# A minibinder against a helical face of RusA

Our target was RusA, a crossover junction endodeoxyribonuclease that resolves Holliday junctions in DNA.

Target sequence: MTNVNLDLPFPPSGNHMYKHTRQGHHYLTPLAREYYNLVATKVRMQCGVLELATPLEVICTLFPPDKRRRDLDNAWKVIGDSLTKSSFWLDDKWIRKLTLQWGEVQTPAMARLFIGNYVEKETTL

We began with this 79-residue minibinder: MTAEDVAEELLKGYDFNEQQKEMLFKLAKIFGESYKNNEDPTEKMLAAFREIREKGIDFDKVLSLRLEVADEYLRRLKQ

Here is the predicted structure of the unmutated complex.
């Protein structure tokens, strides 16, 4: 597999992705459905449907809309889930190395991903 | 052929009302034009999503079918 560059919209907060009913059910908010649909569209336009199923290295740089404090791993969870729902990979368990980092504040906010093969230090016998 | 043409073919398997059909064609047009012109569809798609919320109609099947339309459109372009 050659390396993949992917530009995604900046993810909504993870706590806005689901609503909880009085009956104890969880369902996706309209915001979550829209984000996942938009990511699926951008994946199709930039990459097609890949269904990656080999060891991967991912570098994800998040360019936020302002300087408010945000949690990197919460943002990643939304992005990772969105890529799985977009059939970019079969499962995010294929990620062997993940680098998450903040970029500069930017308008429009966005997430930039670099995805490549992860090569183990030792050859498998 | 256009993404709207593919949408017209595929919607026949669904019992959509006129608002759902209109939104399907709008989303298909955004995808097809953005893909052909190598343009980012984000703002146009967000505007369409706001319209869906304002209408208060269940568009889950529309959102699912539009991705199938995009996949079929891309498949036909490669032939």
């Amino acid at each position: 597999m050659t390396n993949v560059n992917l530009d995604l919209p900046f993810p909504p907060s993870g706590n806005h992705m689901y609503k909880h009913t009085r009956q104890g059910h969880h369902y996706l908010t309209p915001l979550a459905r829209e984000y996942y649909n938009l990511v699926a569209t951008k994946v199709r336009m930039q990459c097609g449907v890949l269904e990656l199923a080999t060891p991967l290295e991912v570098i994800c740089t998040l360019f936020p809309p302002d300087k408010r404090r945000r949690d990197l791993d919460n943002a990643w969870k939304v992005i990772g889930d969105s890529l799985t729902k977009s059939s970019f990979w079969l499962d995010d368990k294929w990620i062997r190395k993940l680098t998450l980092q903040w970029g500069e504040v930017q308008t429009p906010a966005m997430a930039r991903l670099f995805i490549g093969n992860y090569v183990e230090k030792e050859t498998t016998l | 052929m256009t993404a709207e043409d593919v949408a017209e073919e595929l919607l026949k398997g669904y019992d959509f009302n006129e608002q759902q059909k209109e939104m399907l064609f709008k989303l298909a047009k955004i995808f097809g034009e953005s893909y052909k012109n190598n343009e980012d569809p984000t703002e146009k798609m967000l505007a369409a999503f706001r319209e869906i919320r304002e209408k208060g109609i269940d568009f889950d099947k529309v959102l699912s079918l539009r991705l199938e339309v995009a996949d079929e459109y891309l498949r036909r372009l490669k032939q």

The site lay along a helical stretch of the target, with charged R33 and E34 at one end, N37, L38, A40 and T41 in the middle, and K42, R44 and M45 at the other end. All structures and binding changes came from computer prediction, with nothing measured in the lab. Each mutant was made from the best design so far, which we will call the parent.

## Helix 3 and the loop before it

The first mutation was P41->F, in binder helix 3, where the proline rested against target M45. The prediction flagged a large loss of affinity. The mutant could not be placed on the target with confidence, so we could only infer that this position suited a compact, rigid residue better than a bulky ring.

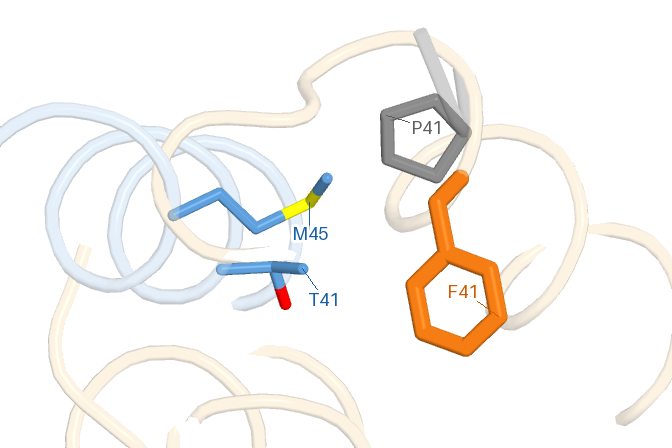
P41->F is overlaid on the parent's pose near target T41 and M45, with the old side chain gray, the new one orange and target residues blue. Dashes in these pictures mark polar contacts in a single prediction; the text follows the consensus of the predictions, so the two can differ.

Next came E39->K with M45->A. The binder's loop residue E39 only grazed target M45, while the binder's own M45 lay against target L38 and T41. With this pair included, the binder was expected to fall far short of the parent. K39 stayed peripheral and A45 hardly reached target L38, although binder L46 and F49 now met it. Lost hydrophobic packing was a plausible cause, but the charge reversal could also have contributed.

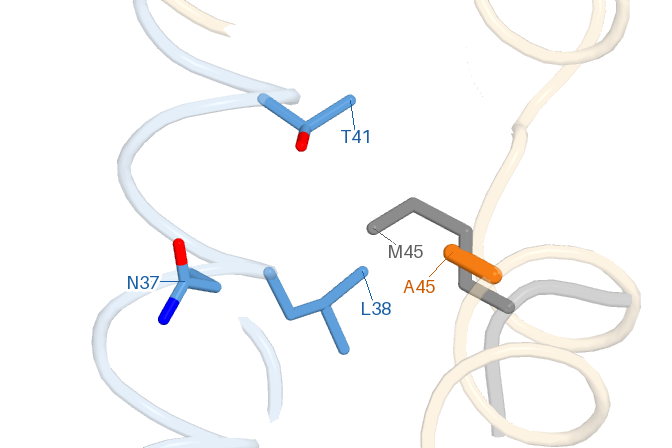
Binder M45->A is shown with target N37, L38 and T41.

## Along helix 4

D71->M replaced an aspartate that lay against target R44 and formed a salt bridge with it. Predicted affinity worsened sharply. The binder adopted a different pose, with M71 against target L31, suggesting that the charge pair had helped hold helix 4 in register.

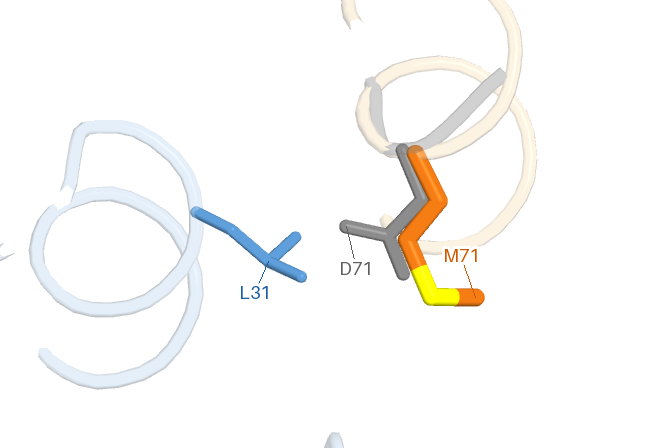
D71->M is shown with target L31, with the parent laid onto the mutant's pose.

L63->M changed a leucine that touched target N37 and made a backbone hydrogen bond to it. Next to the parent, this mutant was predicted to bind better, and it became the new parent. M63 still met N37, and binder F59 gained packing against target R33, E34 and N37, while binder F49 and R66 each lost a contact with N37. Removing the branched leucine may have let its neighbours settle more favorably.

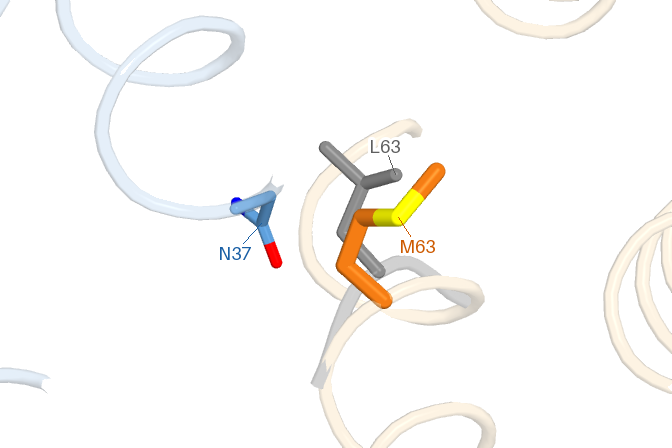
L63->M is shown beside target N37.

S34->N and L67->V came together. The serine, in helix 2, touched target M45, and the leucine spanned target A40 and R44. Modeling suggested that the binder lost affinity. N34 only brushed target M45, and V67 scarcely reached target N37 and R44. Both patches had loosened, so either could have been responsible.

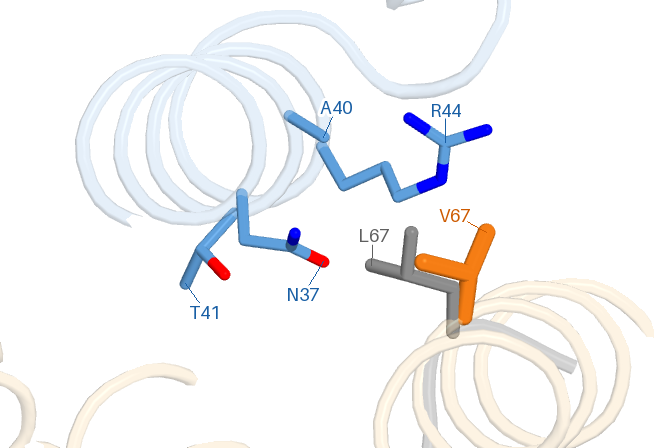
L67->V is shown with target N37, A40, T41 and R44.

## Helices 2 and 3

L46->M was paired with F49->N. In the parent, L46 had no stable target contact, and F49 leaned on target E34. Here the calculation pointed to a large affinity loss. M46 reached target L38 and N49 stayed against E34, but binder T42, F59 and L67 lost packing on target L38, N37 and R44, respectively. A small polar amide may have been a poor substitute for the ring, though neither mutation was tested alone.

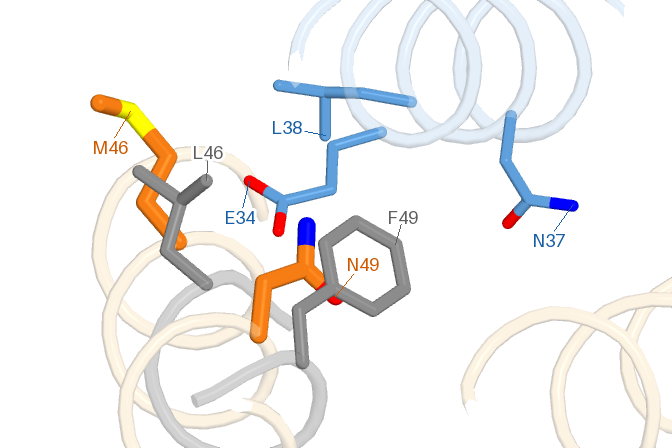
F49->N and L46->M are shown with target E34, N37 and L38.

P41->R returned to the proline that sat against target M45. With arginine there, the binder was expected to underperform the parent by a wide margin. No reliable pose emerged. An aromatic and a charged replacement had now fared alike, suggesting a need for proline's small size or its backbone constraint near the start of the helix.

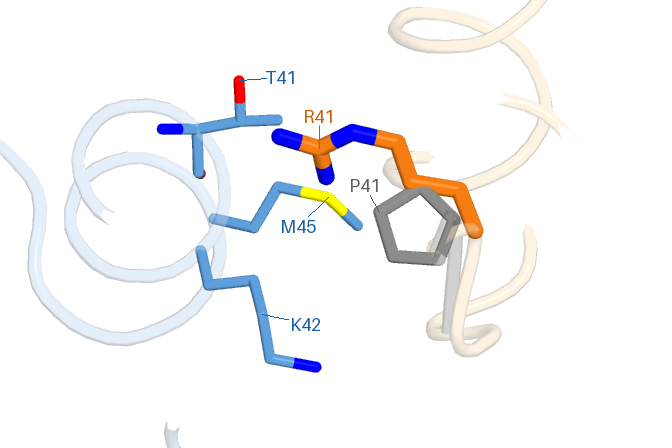
P41->R is overlaid on the parent's pose near target T41, K42 and M45.

K36->L altered a helix 2 lysine with no lasting contact to the target. Computed affinity worsened. L36 made no lasting contact either. Binder F49 and R66 gained contacts with target N37, and binder L74 lost its packing on target R44, but these shifts did not clearly explain the result.

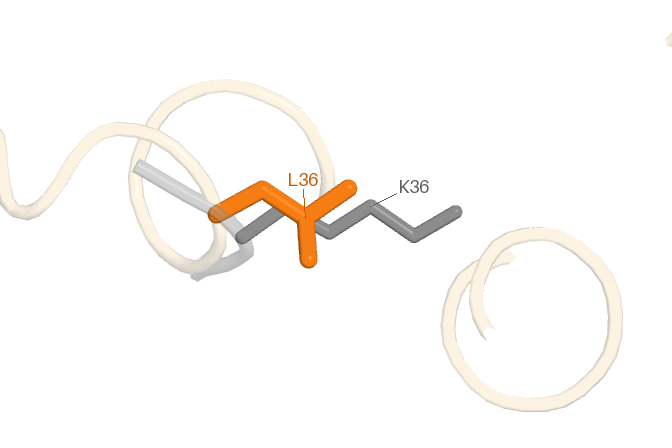
K36->L is shown with no target residue close enough to draw.

Then came S34->M with L46->M, changing the serine against target M45 and the leucine that lacked a steady partner. Compared with the parent, this mutant was predicted to bind about equally well, and it was not kept. M34 maintained the contact with target M45, while M46 skimmed target E34 and L38. Tolerance of L46->M here made F49->N the likelier cause of the earlier pair's loss.

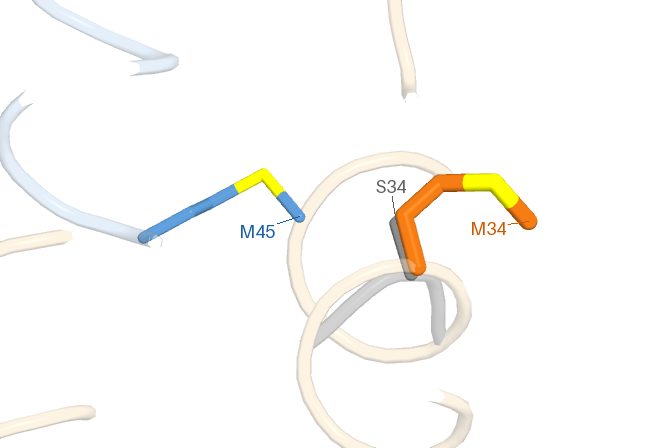
S34->M is shown beside target M45.

## Around target N37 and L38

M63->S shortened the methionine lying against target N37. Modeling suggested that the binder retained its affinity, and the parent kept M63. Serine hardly touched N37, but binder F49 packed against that residue, and binder R66 gained a hydrogen bond to it and packing on target T41. The earlier gain therefore seemed to owe more to removing leucine than to methionine's length.

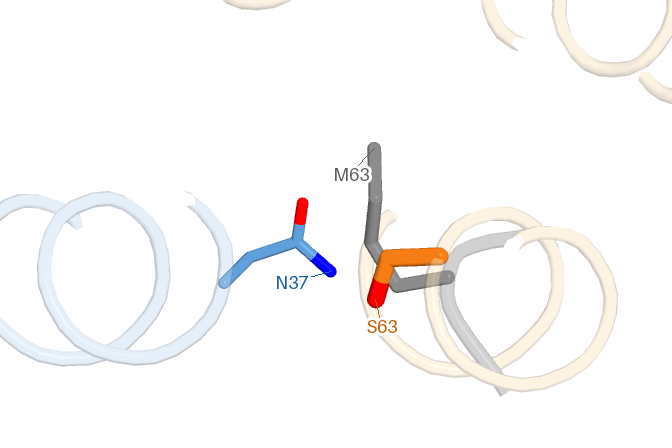
M63->S is shown beside target N37.

Y35->M and L67->D changed a tyrosine resting on target M45 and the leucine across target A40 and R44. The pair was flagged for a predicted loss of affinity. M35 still met target M45, while D67 touched R44 without forming a salt bridge and no longer covered A40. Binder R66 came close to the like charge of target R44, and binder T42 lost its hydrogen bond to target K42. Aspartate may have suited this partly nonpolar patch poorly, although its effect was not isolated.

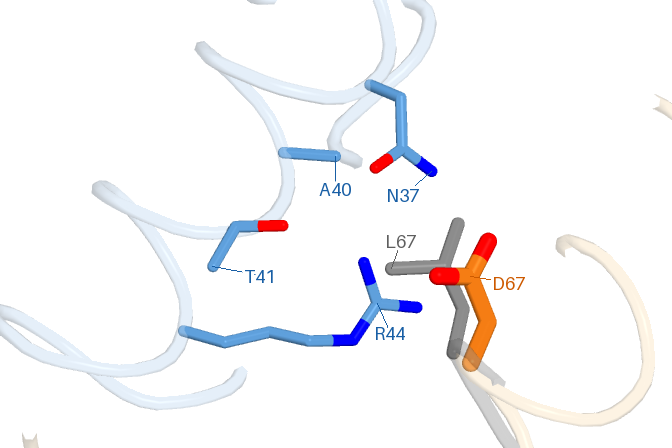
L67->D is shown with target N37, A40, T41 and R44.

T42->D came with F49->M. The threonine touched target L38 and hydrogen-bonded to target K42, and the phenylalanine lay against target E34. With both mutations, the binder was expected to outbind the parent, and both were carried forward alongside L63->M.

D42 kept the L38 contact and formed a salt bridge with K42, while M49 stretched across target E34, N37 and L38. Binder L46 and R50 also engaged E34, the latter through a salt bridge, although binder M45 and F59 lost some packing. Charge pairing and a flexible hydrophobic chain could each have helped, and we could not divide the credit.

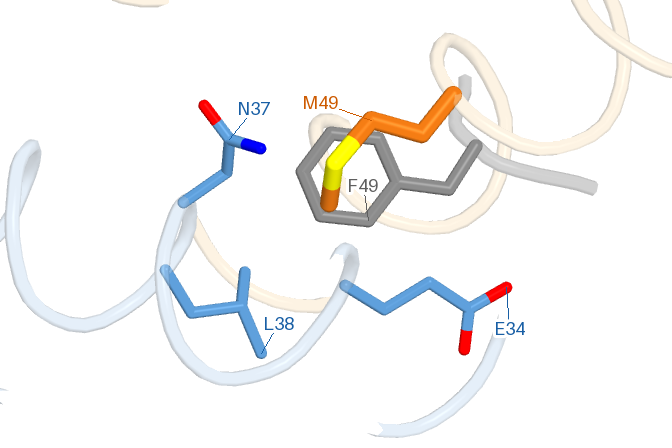
F49->M is shown with target E34, N37 and L38.

The next mutant carried Y35->E and R66->F. Y35 lay against target M45, and R66 hydrogen-bonded to target N37 and T41. Predicted affinity was maintained, and the parent stayed. E35 only grazed target M45, while F66 and the binder's own M45 packed against target T41. New nonpolar contact may have offset the lost hydrogen bonds.

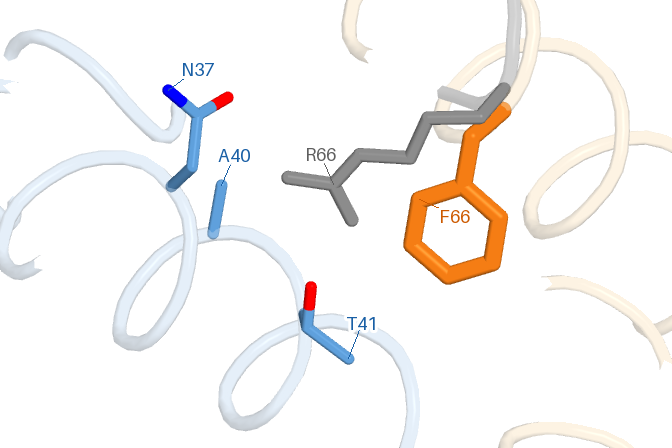
R66->F is shown with target N37, A40 and T41.

## Around target K42, R44 and M45

L67->F put a ring in place of the leucine spanning target A40 and R44. Next to the parent, the mutant was predicted to bind worse. F67 kept only A40, and binder L46 and R66 lost packing on target L38 and N37, respectively. Together with the valine and aspartate mutants, this suggested that leucine's shape was well suited to covering both A40 and the arginine.

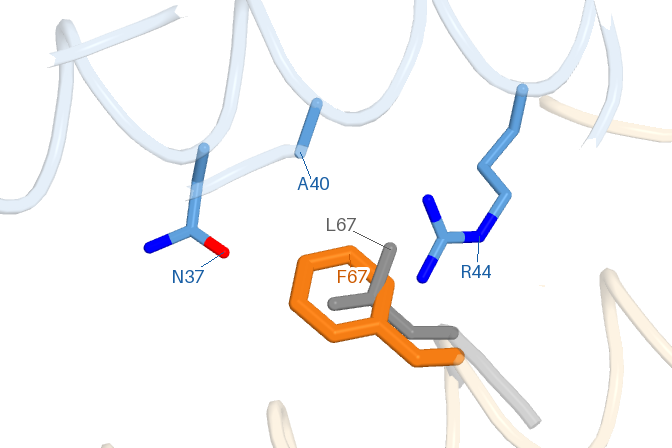
L67->F is shown with target N37, A40 and R44.

D40->N was combined with A47->S. The loop aspartate formed a salt bridge with target K42, and the alanine had no regular partner on the target. In the model, the binder held its affinity, and the parent was retained. N40 hydrogen-bonded to K42, binder P41 gained packing there, and S47 stayed out of the interface. A neutral partner may have sufficed because binder D42 still supplied a negative charge.

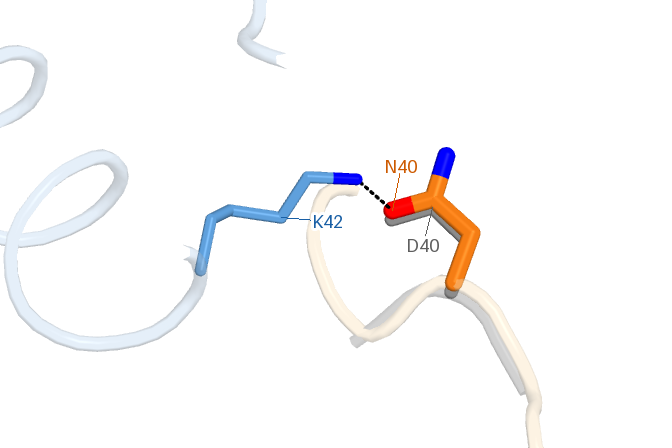
D40->N is shown beside target K42.

S34->A removed the hydroxyl from the serine against target M45. The prediction signalled little change in affinity, so the parent stood. Alanine made the same contact, implying that the hydroxyl contributed little.

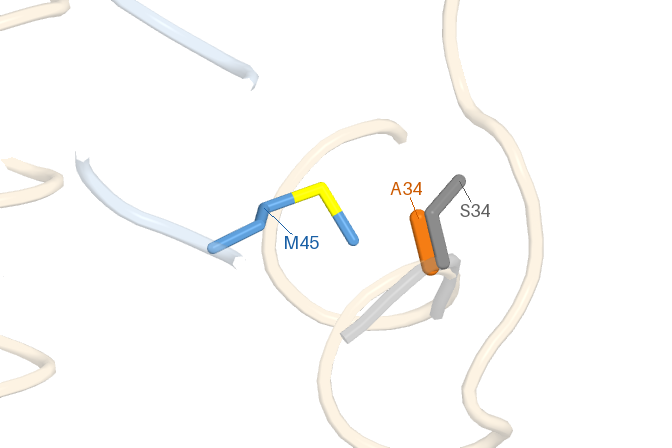
S34->A is shown beside target M45.

## Helix 4 opposite target R33 and R44

D60->L replaced the aspartate that formed a salt bridge with target R33. With this mutation, the binder was expected to trail far behind the parent. The pose changed, and L60 found no stable contact. As with binder D71, a charge pair had probably helped to orient the helix.

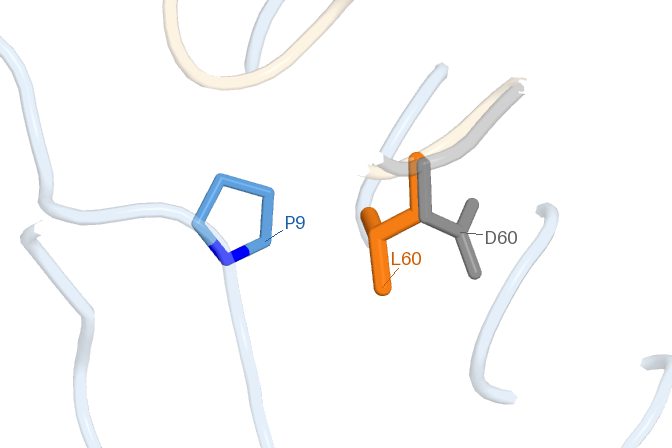
D60->L is shown with target P9, with the parent laid onto the mutant's pose.

D60->S and D71->S changed the aspartates paired with target R33 and R44. Computed affinity fell steeply, and the binder had no dependable placement. Small polar side chains apparently could not stand in for the charges, in keeping with the single mutations at both positions.

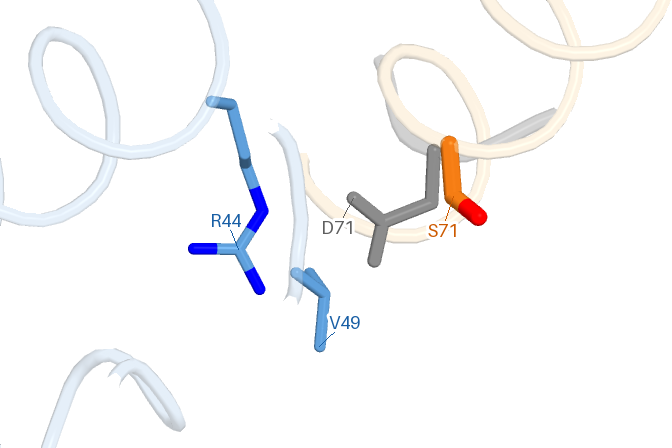
D71->S is overlaid on the parent's pose near target R44 and V49.

## The whole interface

The best design overall carried T42->D, F49->M and L63->M. It was predicted to bind far better than the starting design, and its interface was modelled with confidence.

Final sequence: MTAEDVAEELLKGYDFNEQQKEMLFKLAKIFGESYKNNEDPDEKMLAAMREIREKGIDFDKVMSLRLEVADEYLRRLKQ

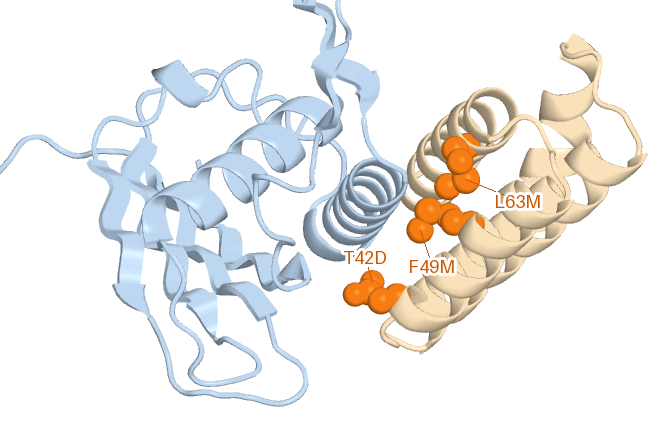
The final complex is shown with the target pale blue, the binder pale orange and the side chains that differ from the start as orange spheres.

So what did this target want from a binder? The predictions favored acidic side chains at binder positions 60 and 71, facing target R33 and R44, along with proline at 41 against target M45 and leucine at 67 across target A40 and R44. They also favored, as a pair, aspartate at 42 beside target K42 and methionine at 49 over target E34, N37 and L38. In that arrangement, binder R50 and R53 supplied positive charge to target E34.

There was more freedom elsewhere on the binder. Methionine or serine served at 63, serine, alanine or methionine fitted at 34, and asparagine at 40 and phenylalanine at 66 were tolerated within double mutants.

The predictions argued against neutralizing binder D60 or D71, putting bulk at 41, replacing L67, or introducing leucine at 36. Less certainly, because the evidence came from paired mutations, they also discouraged trimming the binder's M45 or placing a small polar residue at 49.